Designing a minibinder against an E2 ubiquitin-conjugating enzyme

This site on an E2 ubiquitin-conjugating enzyme mixes exposed hydrophobic side chains with acidic ones. A binder has to cover the greasy surface without leaving the neighbouring carboxylates stripped of water and short of partners.

The target sequence is: MGENLSPETVNSIMRQLKDLMQSPAEGIRVRVNEENVTDVFAELDGPADTPFEGGTFKMKLALPADYPNNPPKGFFTTKIFHPNIRQPSGEICVNTLKRDWQPTHGLRHILMVIRCLLIEPFPESALNEEAGKLLLEDYEEYFRRAKMYTNIHAKPETGKAEDAASASAASGGEKKLDKKKDKKKSLRRL

The starting binder, with 83 residues, is: MTLAERAAARRGPLTPAEVRFLERIERVLDRIKRNPDKPPSRRRLRVLLRQLARFGMSKEELREILREIREARRRYGRRGRAQ

Folding the sequences together gives this model.
Amino acid sequence: MGENLSPETVNSIMRQLKDLMQSPAEGIRVRVNEENVTDVFAELDGPADTPFEGGTFKMKLALPADYPNNPPKGFFTTKIFHPNIRQPSGEICVNTLKRDWQPTHGLRHILMVIRCLLIEPFPESALNEEAGKLLLEDYEEYFRRAKMYTNIHAKPETGKAEDAASASAASGGEKKLDKKKDKKKSLRRL
Amino acid sequence: MTLAERAAARRGPLTPAEVRFLERIERVLDRIKRNPDKPPSRRRLRVLLRQLARFGMSKEELREILREIREARRRYGRRGRAQ
């Protein structure tokens, strides 16, 4: 795994991770796996105005032995309902990540591509065909299902879920359809 | 001008990822223009317009985009209904 990377490549990866920690991309936090630099861990905040908003999604990049000649593979370890992300593996569509890859791009680029993918998927490259079909044909149902997954899988078990009843009243649209929070809170105390 | 060109004029050079993203938004808007039989979700339009605003488009530009969408849908709707 990381044993195949040259010292120069390892140093470049570490510099890129340091840069990402010092100047973070919006909604993205990276973490170094000092035991294996070919596994880059990241957390992505769900972008505003998407069904992922309010969620925190864990993911990893797996760097190939010939990195940077080929891009990293990406995997969401947090479950997500998204057209370009395979269930249950969490694999991000390889063609989406390879399409415009250049060896000079780096980790910041690929993480930004993945964040943009949460905002606007490629329905024509659907690994989750149901999600891709809904995105094209019934956006409200796509949004509802993706938001349900976010509330179930991408929220901390601390009751951090916002006051959805109050937000629904303000927006006039969304009901509280989420699963119960695991943090011993019974009913919402508005 | 394309959405990417408009954004670059407001914010300066865009990364390749940002260009691709705006091209994708433009394709979604074009699809909405060409499908008058399905009114677009208000939520979807809000998502798209907020992304354009984050790229520096003014309220006036966003209103113009909405006007263009309504106009295009009216033209395609006449074609599907009358012809």
């Amino acid at each position: 795994m990381g044993e195949n990377l040259s010292p120069e490549t390892v140093n470049s990866i570490m510099r890129q991770l340091k840069d990402l920690m010092q100047s973070p991309a919006e909604g993205i936090r990276v973490r170094v796996n000092e035991e294996n630099v070919t596994d880059v861990f990241a957390e992505l905040d769900g972008p505003a105005d998407t069904p992922f908003e309010g969620g925190t999604f864990k993911m990893k990049l797996a760097l190939p032995a010939d990195y940077p000649n080929n891009p990293p593979k990406g995997f969401f370890t947090t479950k997500i309902f998204h057209p370009n992300i395979r269930q249950p593996s969490g694999e991000i569509c390889v063609n989406t990540l390879k399409r415009d890859w250049q060896p000079t791009h780096g980790l910041r680029h690929i993480l930004m591509v993945i964040r943009c993918l949460l905002i606007e998927p490629f329905p024509e490259s659907a690994l989750n065909e149901e999600a891709g079909k809904l995105l094209l044909e019934d956006y409200e149902e796509y949004f509802r299902r993706a938001k349900m997954y976010t509330n179930i899988h991408a929220k901390p078990e601390t009751g951090k879920a916002e006051d959805a009843a109050s937000a629904s009243a303000a927006s006039g649209g969304e009901k509280k359809l989420d699963k119960k929070k695991d943090k011993k809170k019974s009913l919402r105390r508005l | 001008m394309t959405l990417a060109e408009r954004a670059a004029a407001r914010r300066g050079p865009l990364t390749p990822a940002e260009v691709r993203f705006l091209e994708r938004i433009e394709r979604v808007l074009d699809r909405i223009k060409r499908n008058p039989d399905k009114p677009p979700s208000r939520r979807r339009l809000r998502v798209l317009l907020r992304q354009l605003a984050r790229f520096g488009m003014s309220k006036e530009e966003l209103r113009e985009i909405l006007r263009e969408i309504r106009e295009a849908r009216r033209r395609y709707g006449r074609r599907g209904r009358a012809q």

All structures and binding changes described here come from a computational model, and none has been observed in an experiment.

At the outset, the binder's second helix sets F21 against target C116, I119 and E120, while its third helix runs past target Y139, F143 and D49. Each mutant is made from, and compared with, the best design so far, called the incumbent.

Problem: True or false: V to F at position 47 is predicted to cost the binder some binding.

Solution: True, predicted binding is lost. V47, on the third helix, rests against target D49. The mutant has no reliable pose, so it is only an inference that the larger ring fits poorly in these surroundings.

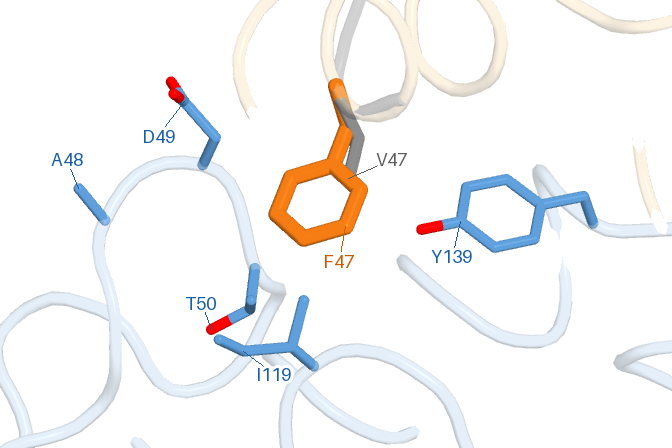
V to F at position 47, overlaid on the incumbent's pose, with the old side chain gray, the new one orange, and target residues including D49, I119 and Y139 blue. These views use one predicted model apiece and draw its polar contacts as dashes; the text goes by what most predictions agree on, which may be fewer bonds.

Problem: Does the model suggest that R to D at position 44 damages the interface?

Solution: Yes, binding likely suffers. R44, also on the third helix, forms a salt bridge with target E120 and lies against Y139. The mutant cannot be placed confidently, but aspartate would remove that bridge and bring a negative charge toward the glutamate.

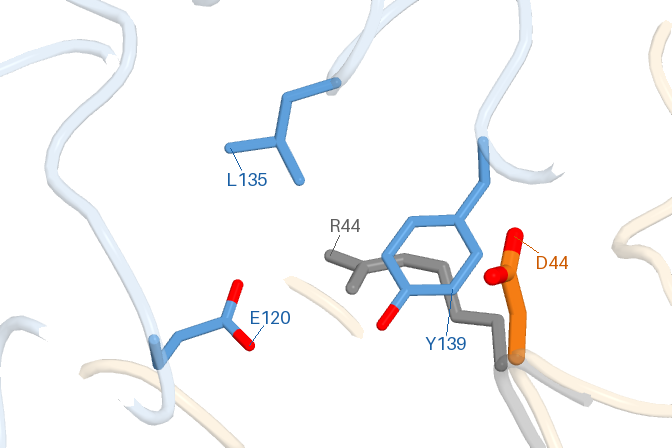
R to D at position 44, overlaid on the incumbent's pose near target E120, L135 and Y139.

Problem: What is the best estimate for R to Y at position 44: stronger, weaker or preserved binding?

Solution: Weaker, by this estimate. Again no trustworthy pose emerges. Tyrosine could pack against target Y139 and carries no repelling charge, which suggests that losing the bridge to E120 is costly in itself.

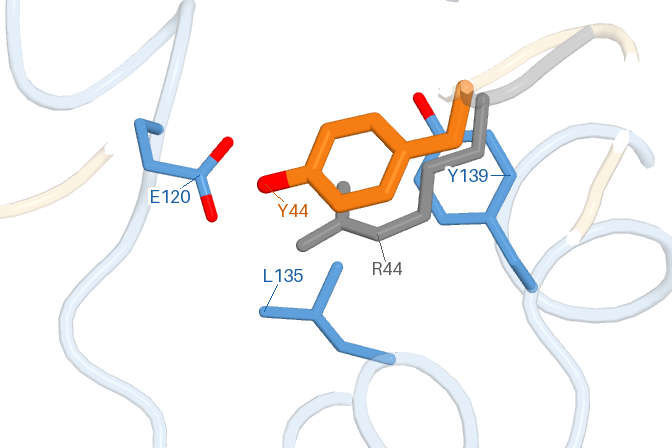
R to Y at position 44, overlaid on the incumbent's pose near target E120, L135 and Y139.

Problem: Any predicted penalty from combining R to Q at position 20, V to Y at 28, R to V at 43 and Q to K at 51?

Solution: Yes, a penalty. In the incumbent, R20 pairs with target D100, V28 touches E120, R43 pairs with E140 while lying on Y139 and F143, and Q51 meets I119. The mutant gives up both salt bridges, but its pose is uncertain and no single mutation can be blamed.

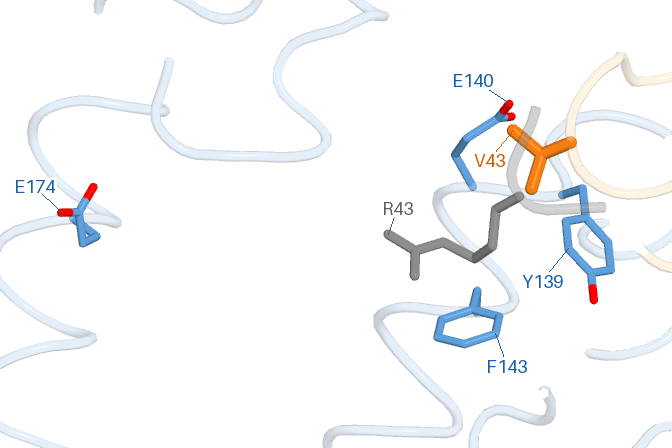
R to V at position 43, with target Y139, E140 and F143.

Problem: True or false: R to A at position 31 is expected to cost binding.

Solution: False; predicted binding improves greatly, and this mutant becomes the incumbent. Neither residue at this second-helix position makes a lasting target contact. Elsewhere, binder R20 trades its bridge to target D100 for a hydrogen bond to the T96 backbone, and binder R27 approaches the like-charged target R99. These contacts do not explain the gain, though alanine may help by favoring the helix.

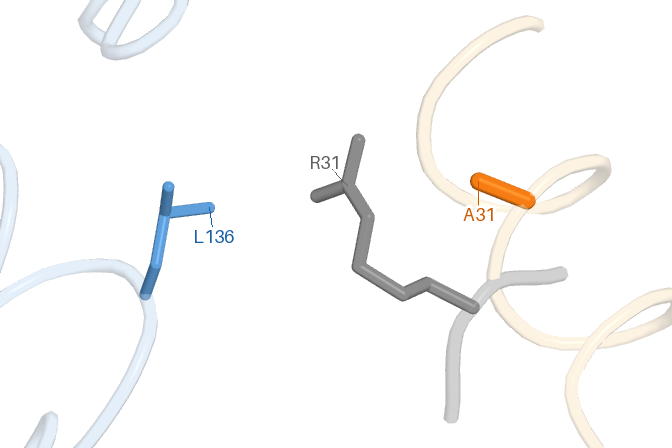
R to A at position 31, with target L136.

Problem: Would W in place of F at position 21 be expected to harm the interface?

Solution: Yes, binding likely suffers badly. F21 covers target C116 and I119, a natural place for a hydrophobic side chain. Tryptophan may be too big for that space, although there is no dependable pose to show it.

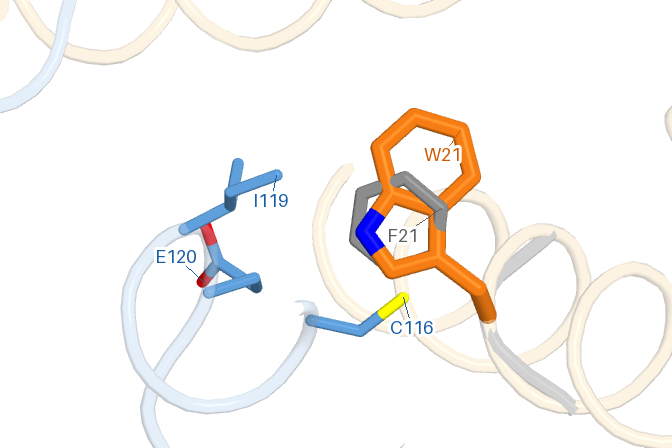
F to W at position 21, overlaid on the incumbent's pose near target C116, I119 and E120.

Problem: Is Q to R at position 51 estimated to strengthen, weaken or preserve binding?

Solution: It weakens it sharply, by this estimate. Q51 leans from the third helix onto target I119. Arginine adds length and charge, but the mutant's placement is too uncertain to reveal what goes wrong.

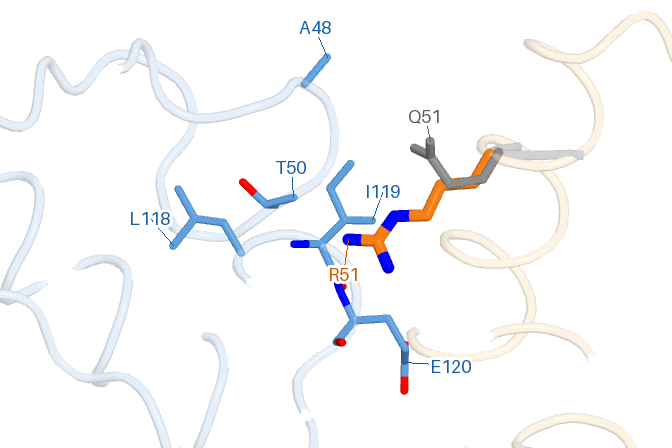
Q to R at position 51, overlaid on the incumbent's pose near target A48, I119 and E120.

Problem: Any computed penalty from V to F at position 47, now that A31 is present?

Solution: Yes, a heavy one. V47 only grazes target D49, I119 and Y139, so there might seem to be room for a ring. Yet phenylalanine again leaves the binder without a convincing pose.

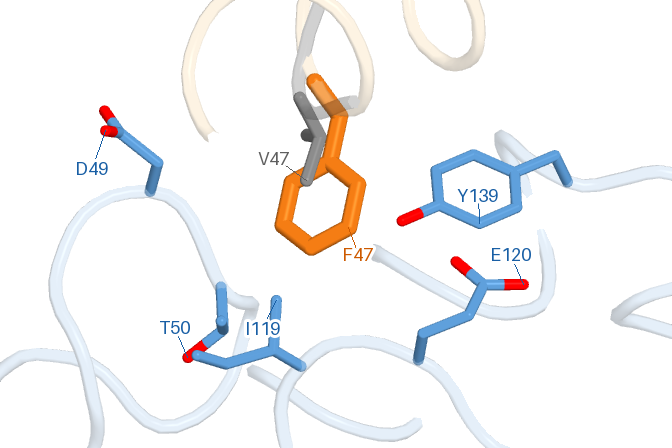
V to F at position 47, overlaid on the incumbent's pose near target D49, I119 and Y139.

Problem: True or false: the model loses some binding with R to I at position 43.

Solution: True, binding is predicted to fall. Isoleucine still packs against target Y139 and F143, and also against E140, but it cannot replace the salt bridge to that glutamate. Binder R20 meanwhile swaps backbone hydrogen bonds for its old bridge to target D100. A likely cost is covering E140 without offering it a polar partner.

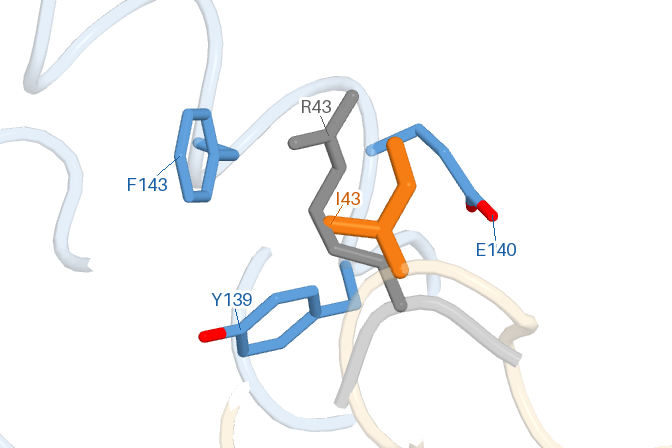
R to I at position 43, with target Y139, E140 and F143.

Problem: Is the modelled interface damaged by R to K at position 43, V to M at 47, L to K at 48 and R to W at 54 together?

Solution: Yes, binding likely suffers severely. Of these third-helix residues, only R43 is firmly engaged, with target Y139, E140 and F143. V47 and L48 brush the target, and R54 has no persistent contact. The mutant lacks a reliable pose, and the four effects cannot be separated.

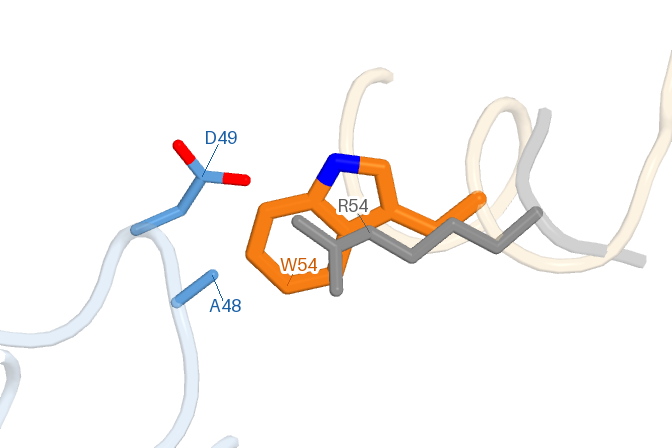
R to W at position 54, overlaid on the incumbent's pose near target A48 and D49.

Problem: What is the best estimate of how V to H at position 28 affects binding?

Solution: It strengthens it, by this estimate, and the mutant takes over as incumbent. Valine merely rests on target E120, whereas histidine keeps that contact and adds a hydrogen bond, plausibly a better match for an acidic residue. The pose also shifts: binder R24 moves its hydrogen bond from the backbone of target P121 to that of E120, and R20 regains its bridge to D100.

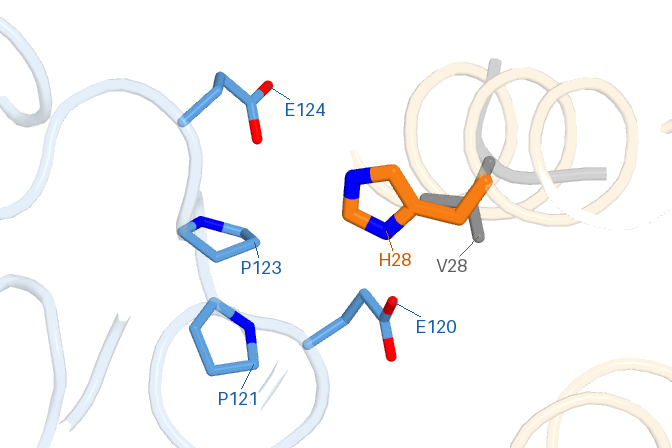
V to H at position 28, with target E120, P121, P123 and E124.

Problem: Any predicted penalty from M to L at position 57?

Solution: None; the model gives a bonus, and L57 is carried forward. This loop position has no stable target contact before or after. The interface offers no explanation, so any benefit may arise within the binder's own fold.

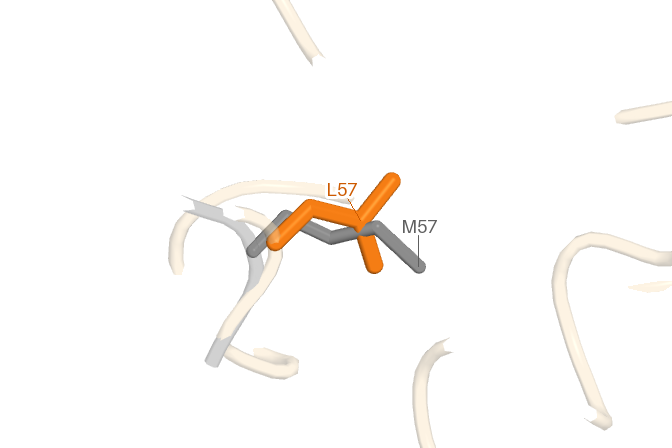
M to L at position 57, with no target residue near enough to draw.

Problem: True or false: with H28 and L57 in place, Q to R at position 51 is predicted to cost binding.

Solution: True, and the predicted loss is large. Arginine keeps glutamine's contact with target I119, hydrogen bonds to the backbones of D49 and I119, and forms a salt bridge with E120. These look favorable and do not account for the result. The pose shifts, however, so the new bonds may come at the expense of overall fit.

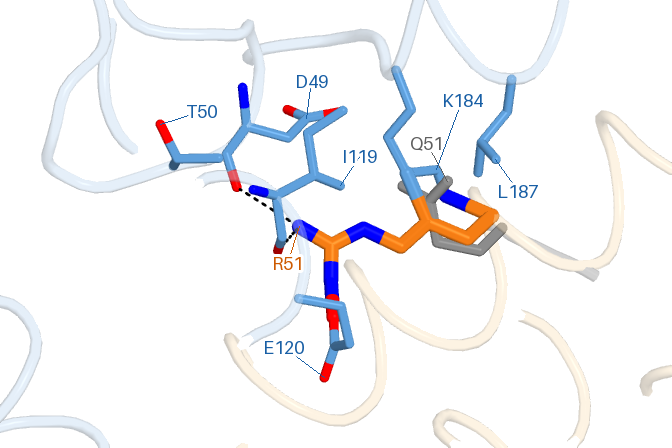
Q to R at position 51, with the incumbent overlaid on the new pose near target D49, I119 and E120.

Problem: Would you expect damage from F to L at position 21, V to F at 47, L to I at 48 and Q to R at 51, all at once?

Solution: No, binding likely benefits, and all four enter the incumbent. L21 still covers target C116 and I119 but no longer touches E120. F47 packs against D49 and F143, where valine made only glancing contacts, and I48 gives up a faint contact with E120. R51 stays on I119 and hydrogen bonds to the backbone of target A48. Binder T15 also settles onto target M112, and A17 onto M112 and V113.

F47 and R51 each hurt when tried alone, so their effect appears to depend on their neighbours. Perhaps the smaller L21 lets the helices seat differently, but no one mutation can take the credit.

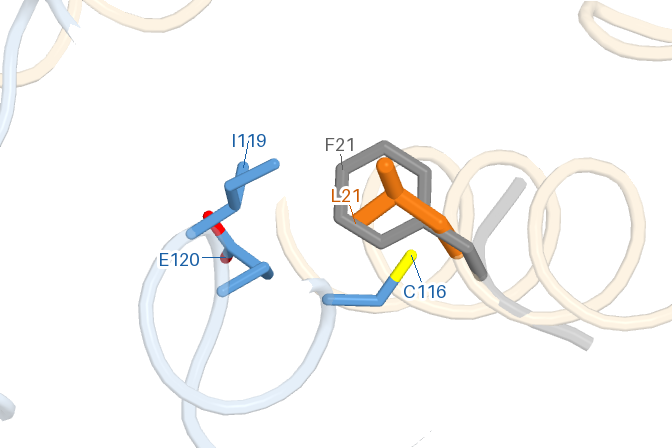
F to L at position 21, with target C116, I119 and E120.

Problem: By the model's estimate, does R to W at position 44 strengthen, weaken or preserve binding?

Solution: It weakens it greatly, by this estimate. Tryptophan keeps the contact with target Y139 and hydrogen bonds to the L136 backbone, but the bridge to E120 is gone and the binder adopts a different pose.

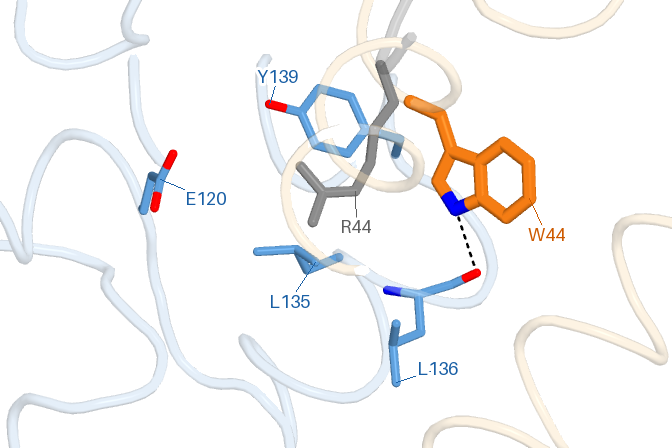
R to W at position 44, with target E120, L135, L136 and Y139.

Problem: Any computed penalty from R to F at position 44?

Solution: Yes, a steep one. Phenylalanine packs against target L136 and Y139, again in a different pose and without the bridge to E120. Since D, Y, W and F all fare worse, the positive charge probably anchors this position in a way that ring packing cannot.

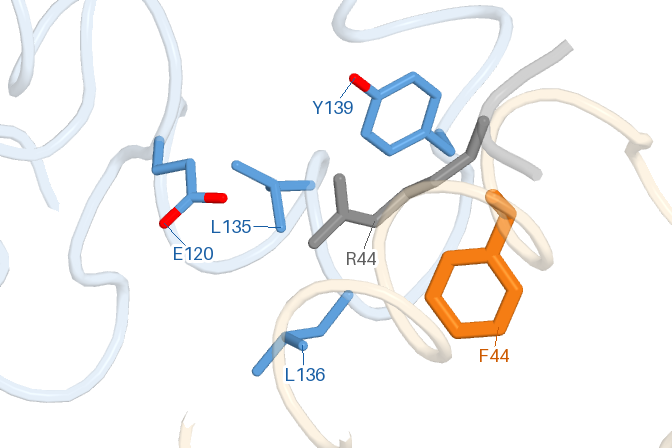
R to F at position 44, with target E120, L135, L136 and Y139.

Problem: True or false: R to N at position 43 is predicted to cost binding.

Solution: False; predicted binding is about the same, and the incumbent keeps R43. Asparagine loses the packing on target Y139 and F143 but replaces the salt bridge to E140 with a hydrogen bond. Set beside the isoleucine result, this suggests that a polar partner for E140 matters more than charge or bulk.

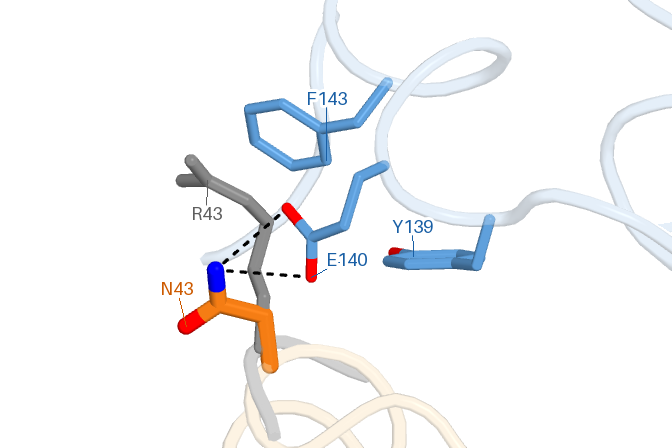
R to N at position 43, with target Y139, E140 and F143.

The best design overall carries L21, H28, A31, F47, I48, R51 and L57. It has a confidently modelled interface and is predicted to bind far better than the starting binder.

Its sequence is: MTLAERAAARRGPLTPAEVRLLERIERHLDAIKRNPDKPPSRRRLRFILRRLARFGLSKEELREILREIREARRRYGRRGRAQ

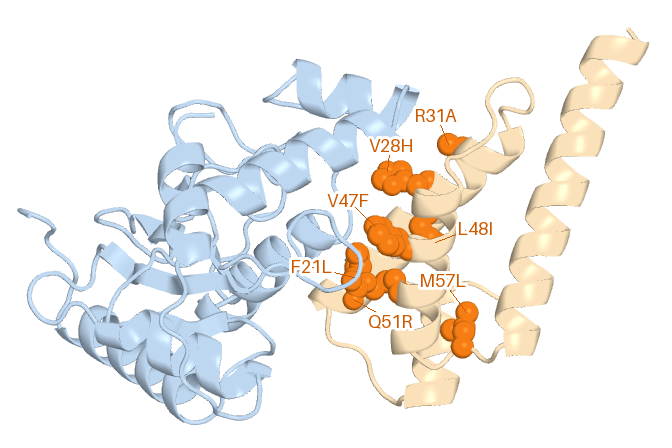
The final complex, with the target pale blue, the binder pale orange, and side chains that differ from the start as orange spheres.

For this target, the predictions favor polar partners for the acids and moderate hydrophobic cover beside them. Target E120 is central, and is best served by arginine at binder position 44 and a hydrogen-bonding histidine at 28, with R24 holding its backbone. Target E140 wants a donor at position 43, either R or N, while binder R50 and R54 pair with target D49. Position 21 suits L or F over target C116 and I119, with binder T15 and A17 extending the cover to M112 and V113. Away from the interface, A31 and L57 are favored.

The model argues against an acid or an aromatic ring at 44, tryptophan at 21, and a purely hydrophobic residue at 43. It also disfavors F47 or R51 introduced alone, as they are favored only together and in the company of L21 and I48.